The target is a bacterial protein containing a DksA/TraR C4-type zinc finger domain. Its site is largely helical and mixes hydrophobic with charged side chains. The binder is a 120-residue nanobody.

Target sequence: MDSLAREARDALVQRGERLRSRARPPPSVPEPGSLLSEAERQELLDIDAALQRIAGGQFGRCERCGGAMGRHRLRAIPEARYCMTCATLGR

Starting binder sequence: QVQLVESGGGMVQPGGSLRLSCAASGFISNILLESWVRRAPGKGPEWVSDITWDGSGTWYADSVKGRFTISRDNAKNTLYLQMNSLKPEDTALYYCARDARISGVVGAHWGQGTQVTVSS

Computed backbone of the complex, before any changes:
């Protein structure tokens, strides 16, 4: 695993752990506002998907076209699912 | 509410120059990258150039290196693409795009585009 992938993994793990510390089991709601919003749930899904790509040796591959994403984009957006051209397709 | 509006397109002869502008209205925090993407007639989108939000890094597709320059003016919240030595194959609808992290979720924002036509 190269240094960019390790840097990305460490950052994504930290972000995921912060989000999970706010999550609750559905049948228990001891604190108001501790449940994740829809956006926060999507963020956690994106993080977990990126961690799976890193673990599987697929870090930096666009989910739509399979093409390699630029390293500058991956440094800025380690959880990115799509290359820029696919991102502009309006999914 | 963010709106991106491209301008500066037009008709130009081969070898000519144009400067595209992308004005953004509205506030976005956590902007990550800004980009130019183009779509030629009958073709899919083609990435042209990226710039970091702070201007510290720029990147170009091989087909435009040395001819195009991306820049931004932070005071005007405006992205530019200077296009020199234009060729007929540069004919396309040019879009600016902006990747931002909103509430932790990455999303691309893009405008309606400005047409560039290079022909004799």
């Amino acid at each position: 695993m190269d240094s960019l992938a390790r840097e990305a993994r460490d950052a994504l793990v930290q972000r995921g752990e912060r989000l999970r510390s706010r999550a609750r089991p559905p049948p228990s709601v001891p604190e108001p506002g501790s449940l994740l919003s829809e956006a926060e749930r999507q963020e956690l899904l994106d993080i977990d998907a990126a961690l799976q790509r890193i673990a599987g040796g697929q870090f930096g591959r666009c989910e739509r076209c399979g093409g390699a994403m630029g390293r500058h984009r991956l440094r800025a957006i380690p959880e990115a699912r799509y290359c820029m051209t696919c991102a502009t397709l309006g999914r | 509410q963010v709106q991106l509006v491209e301008s500066g397109g037009g008709m130009v002869q081969p070898g000519g120059s144009l400067r595209l502008s992308c004005a953004a209205s509205g506030f976005i925090s956590n902007i990550l990258l800004e980009s130019w993407v183009r779509r030629a007639p009958g073709k899919g989108p083609e990435w042209v150039s990226d710039i970091t939000w702070d201007g510290s890094g720029t990147w170009y597709a091989d087909s435009v290196k040395g001819r195009f320059t991306i820049s931004r003016d932070n005071a005007k919240n405006t992205l530019y693409l200077q296009m020199n030595s234009l060729k007929p194959e540069d004919t396309a609808l040019y879009y600016c795009a902006r990747d931002a992290r909103i509430s932790g979720v990455v999303g691309a924002h893009w405008g309606q585009g400005t047409q560039v036509t290079v022909s004799s």

All structures and binding effects here are computed, not measured. Numbering is sequential along each chain rather than by an antibody scheme, and residues belong to the binder unless assigned to the target.

Initially, the binding loops CDR1 and CDR2 set L33, D50 and W59 against target H72. In CDR3, D99 and R101 form salt bridges with target R73 and E79, respectively. The framework covers target M84, T85, T88 and L89.

## Trial 1

Introduced into this binder, W59→N, A97→L and D99→W are a large setback for predicted binding. No reliable pose emerges, so new contacts are unknown. Tryptophan cannot reproduce D99's salt bridge with target R73, and asparagine offers target H72 less surface than W59. The starting design remains the running best.

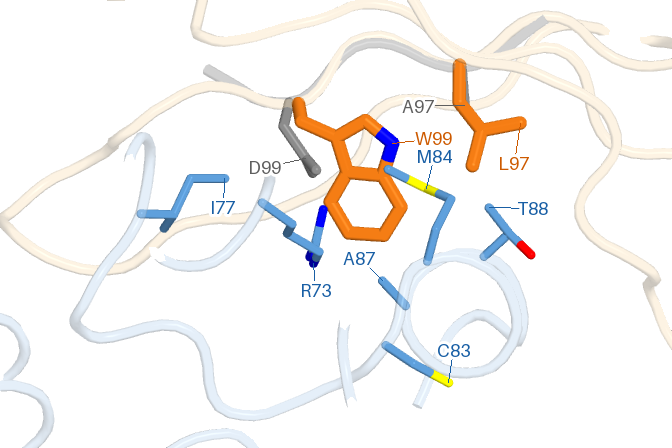
D99→W and A97→L overlaid on the earlier pose near target R73 and M84, with old side chains gray, new ones orange and target residues blue. Each close-up shows one of several predicted models, with close polar atoms joined by dashes; the discussion ignores those that don't recur across predictions.

## Trial 2

Introducing W59→N, R101→V and A108→W sharply lowers predicted affinity, leaving the binder's placement uncertain. Valine cannot replace R101's bonds to target E79 and the target A76 backbone, and tryptophan may crowd target A87, where A108 rests.

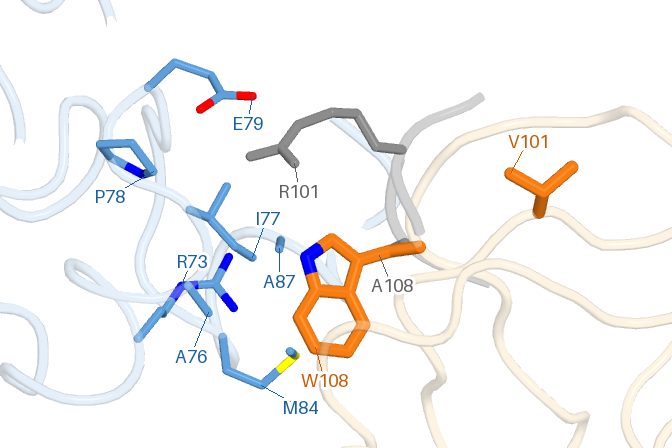
A108→W and R101→V overlaid on the earlier pose near target A76, E79 and A87.

## Trial 3

Our calculations indicate that D50→V, W59→L and D99→W strongly disfavor complex formation, with no dependable pose. The substitutions remove a hydrogen-bond partner and an aromatic neighbor of target H72, along with the charge facing target R73. Any of these could matter.

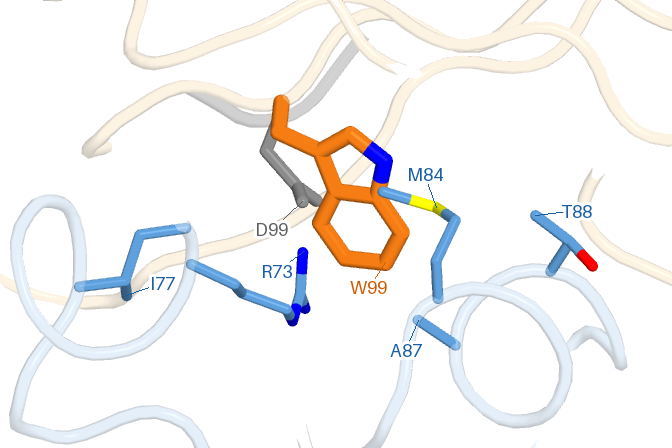
D99→W overlaid on the earlier pose near target R73, I77 and M84.

## Trial 4

Together, W53→Y, D99→E and S103→G are an improvement for predicted binding and give the new running best. E99 keeps the salt bridge with target R73 and the packing against target I77, perhaps reaching both more comfortably with its extra methylene. Positions 53 and 103 make little or no contact before or after, but their contributions cannot be excluded.

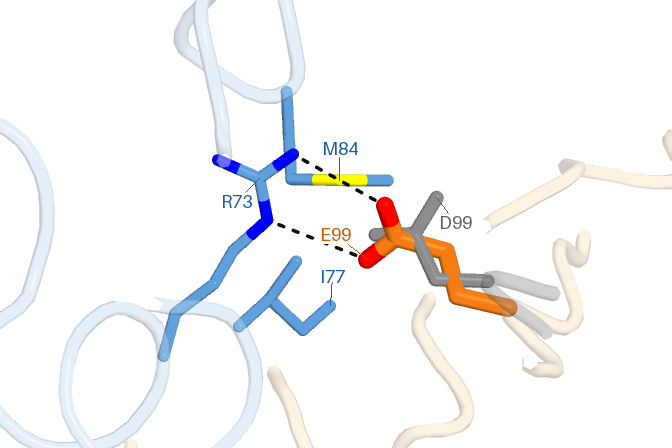
D99→E beside target R73, I77 and M84.

## Trial 5

Introducing S29→L, I31→V and S56→D raises predicted affinity, and all three carry forward. None of these positions steadily touches the target, so direct contacts do not explain the gain. Elsewhere, V37 and R39 engage target L89, and S35 replaces W110 against target M84.

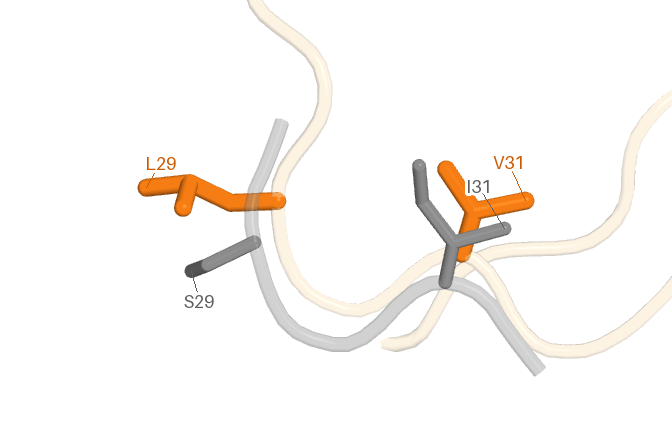
S29→L and I31→V, with no target residue close enough to draw.

## Trial 6

Our calculations indicate that E34→M and D54→E are roughly neutral toward complex formation, so the running best stands. Neither position holds a steady contact in either form. W47 gains packing against target H72, while R39 loses its hydrogen bond to the target L89 backbone.

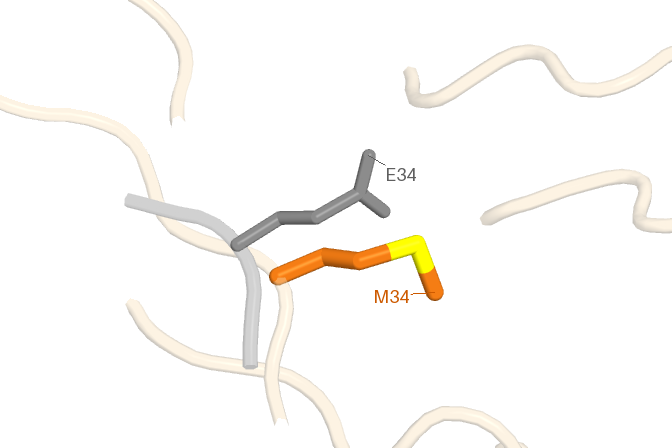
E34→M, with no target residue close enough to draw.

## Trial 7

Introduced into the running best, E99→D, R101→F and G104→A are a large setback for predicted binding. The complex cannot be modelled confidently. Phenylalanine lacks the charge and hydrogen-bond donors that R101 offers target E79 and A76, though the shorter acid or the loss of a flexible glycine could also contribute.

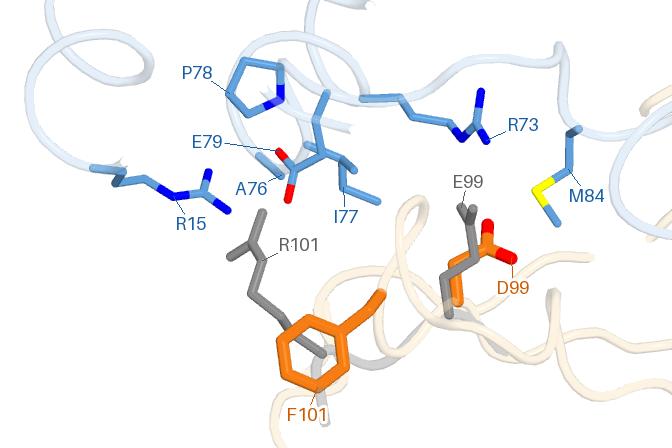
R101→F and E99→D overlaid on the earlier pose near target R73, A76 and E79.

## Trial 8

Introducing I28→T, E99→L and V106→A lowers predicted affinity. L99 still packs against target I77 and M84 but forfeits the salt bridge with target R73. The smaller A106 keeps target I77 and loses target E79, while position 28 stays out of steady contact. Both lost charge pairing and thinner packing are plausible costs.

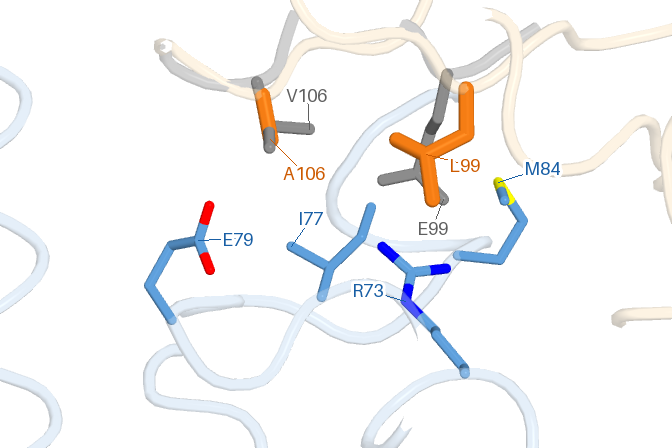
E99→L and V106→A beside target R73, I77, E79 and M84.

## Trial 9

Our calculations indicate that T52→V and G107→R favor complex formation, and both join the running best. Neither position contacts the target steadily, suggesting an indirect effect. Framework contacts shift: P45 gains target T88 and W110 gains target M84 and A87, while V37 and R39 release target L89.

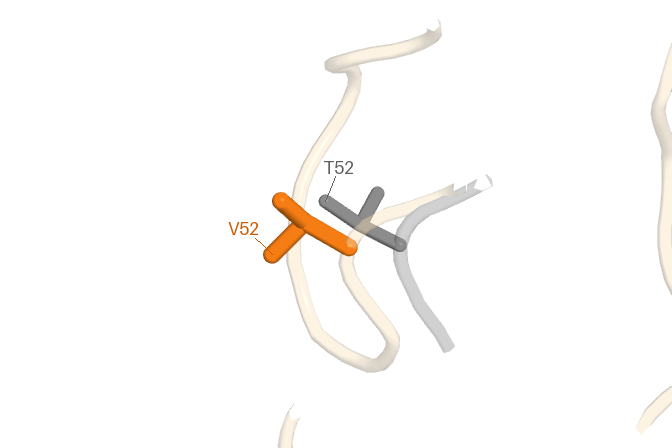
T52→V, with no target residue close enough to draw.

## Trial 10

Introduced together, the reversions V31→I and E99→D are a large setback for predicted binding. D99 retains the salt bridge with target R73, yet R101 loses its hydrogen bond to target A76 and V105 leaves target E43. A shorter acid may maintain its bridge by displacing CDR3, although an indirect effect of position 31 remains possible.

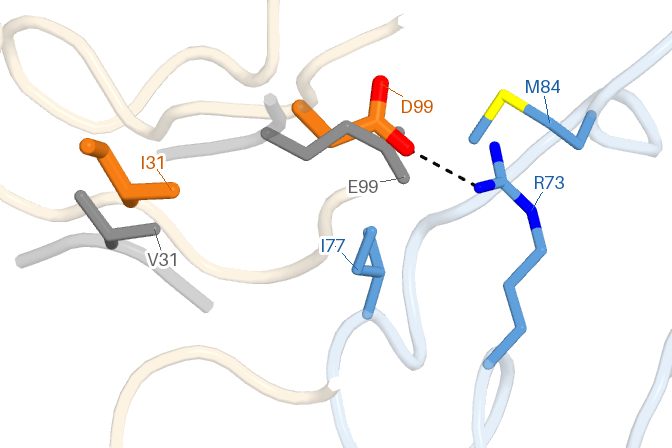
E99→D and V31→I, shown with target R73, I77 and M84.

## Trial 11

Introducing E34→M, D54→E and A108→I raises predicted affinity, giving a new running best. A108 has no steady contact at this stage, whereas the larger I108 grazes target R73, M84 and A87. V37 also gains target M84. The other two substitutions are neutral in trial 6, which points to I108, though the background here differs.

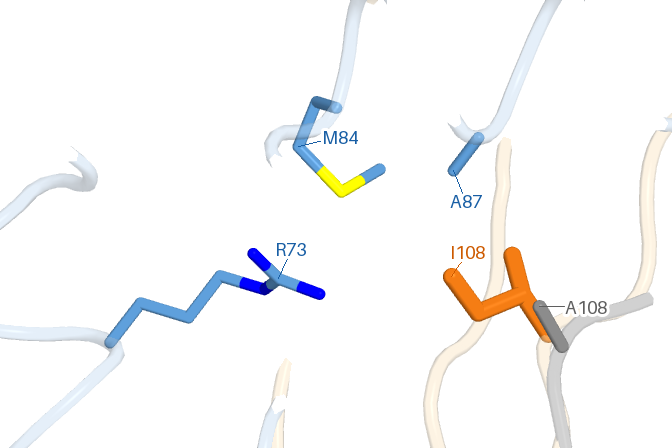
A108→I beside target R73, M84 and A87.

## Trial 12

Our calculations indicate that L32→Y, D50→Y and G103→M strongly disfavor complex formation, and no trustworthy pose results. All three add bulk. L32 already lies against target I77 and D50 hydrogen-bonds to target H72, so tyrosines may not fit there.

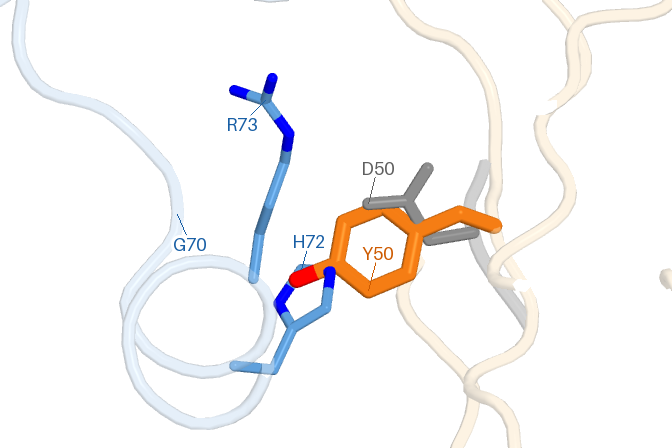
D50→Y overlaid on the earlier pose near target G70, H72 and R73.

## Trial 13

Introduced into this binder, G103→K and V105→F are a large setback for predicted binding. F105 keeps valine's contacts with target A39 and Q42 but loses target E43. K103 brushes only target A39, whereas glycine also skims target E40 and E43. Lysine gains no salt bridge, and this helix may suit compact side chains better.

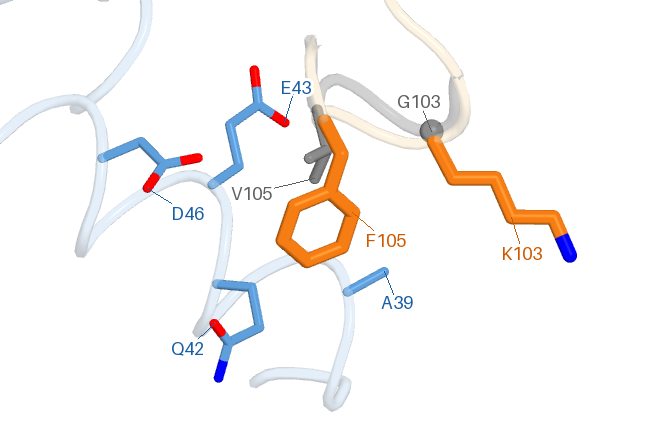
V105→F and G103→K beside target A39, Q42, E43 and D46.

## Trial 14

Introducing S35→F, W59→Y and R101→H greatly lowers predicted affinity and leaves the pose unresolved. Histidine, shorter than arginine and mostly uncharged, is probably a poor partner for target E79. Added bulk near target M84 and a smaller ring against target H72 may also cost.

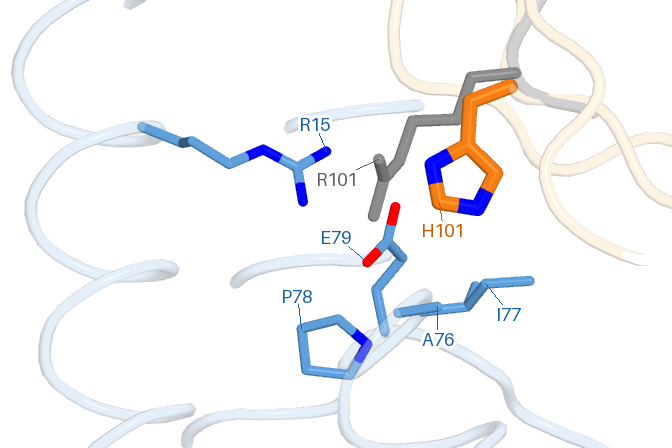
R101→H overlaid on the earlier pose near target R15, A76 and E79.

## Trial 15

Our calculations indicate that L33→Y and E99→F strongly disfavor complex formation. Y33 gains a hydrogen bond to target R73 but abandons target H72. F99 trades contacts with target R73 and I77 for packing against target M84. The new contacts apparently do not repay those lost, which include the salt bridge.

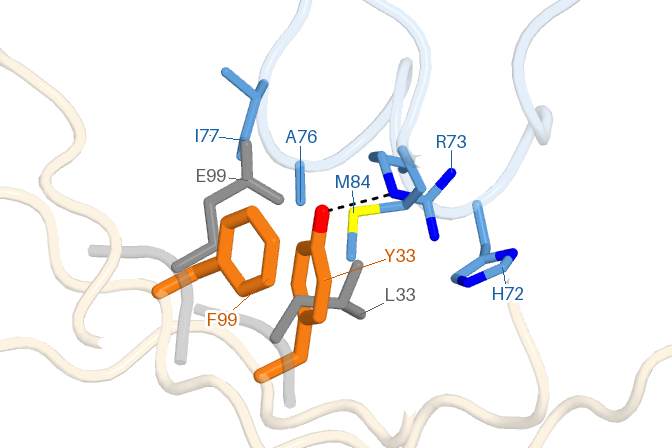
L33→Y and E99→F beside target H72, R73, I77 and M84.

## Trial 16

Together, R101→Y and G103→Q are a setback for predicted binding. Y101 hydrogen-bonds to target E79 but loses the salt bridge and the bond to the target A76 backbone. Removing a positive charge near target R15 and packing Q103 against target A39 seem insufficient compensation.

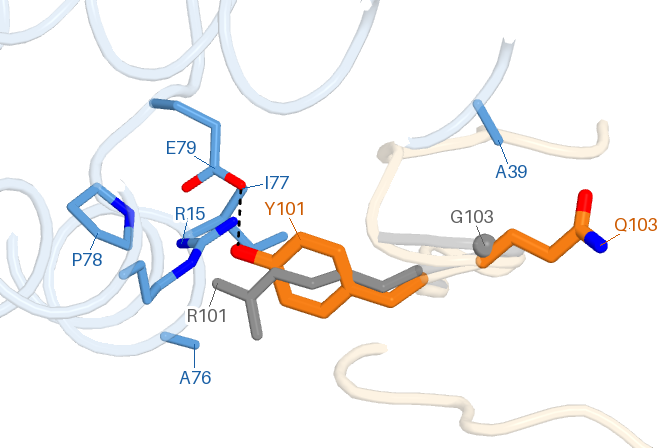
R101→Y and G103→Q beside target R15, A39, A76 and E79.

## The final design

The overall best comes from trial 11 and is predicted to bind far better than the start, with a confidently modelled interface. It carries S29→L, I31→V, E34→M, T52→V, W53→Y, D54→E, S56→D, D99→E, S103→G, G107→R and A108→I.

Final binder sequence: QVQLVESGGGMVQPGGSLRLSCAASGFILNVLLMSWVRRAPGKGPEWVSDIVYEGDGTWYADSVKGRFTISRDNAKNTLYLQMNSLKPEDTALYYCAREARIGGVVRIHWGQGTQVTVSS

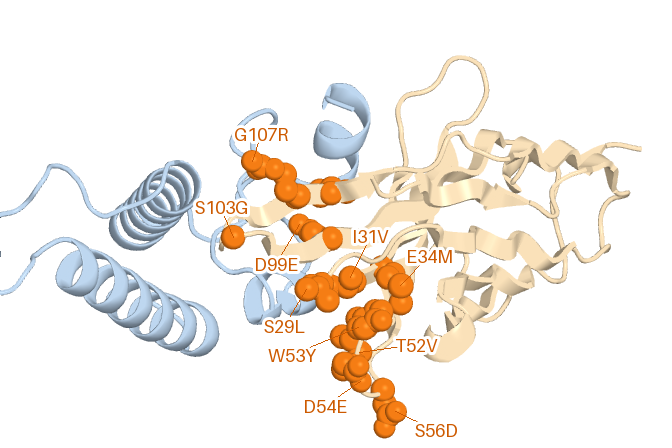
The final complex, with the target pale blue, the binder pale orange and side chains that differ from the start as orange spheres.

Because substitutions come in groups, preferences at single positions are inferences. The predictions favor two charged anchors: glutamate at 99 for target R73, and arginine at 101 for target E79 and the target A76 backbone. Around them, they favor retaining L33, D50 and W59 at target H72, aliphatic L32 and V106 at target I77, and compact G103 and V105 along the target helix from A39 to E43. Nonpolar V37, P45, W47 and W110 cover the target patch from M84 to L89, with I108 at its edge.

The predictions disfavor combinations that remove either anchor's charge, shorten the acid at 99, or put aromatic bulk at 32, 33, 50 or 105. They favor preserving the central chemistry while varying positions at and beyond the rim of the interface.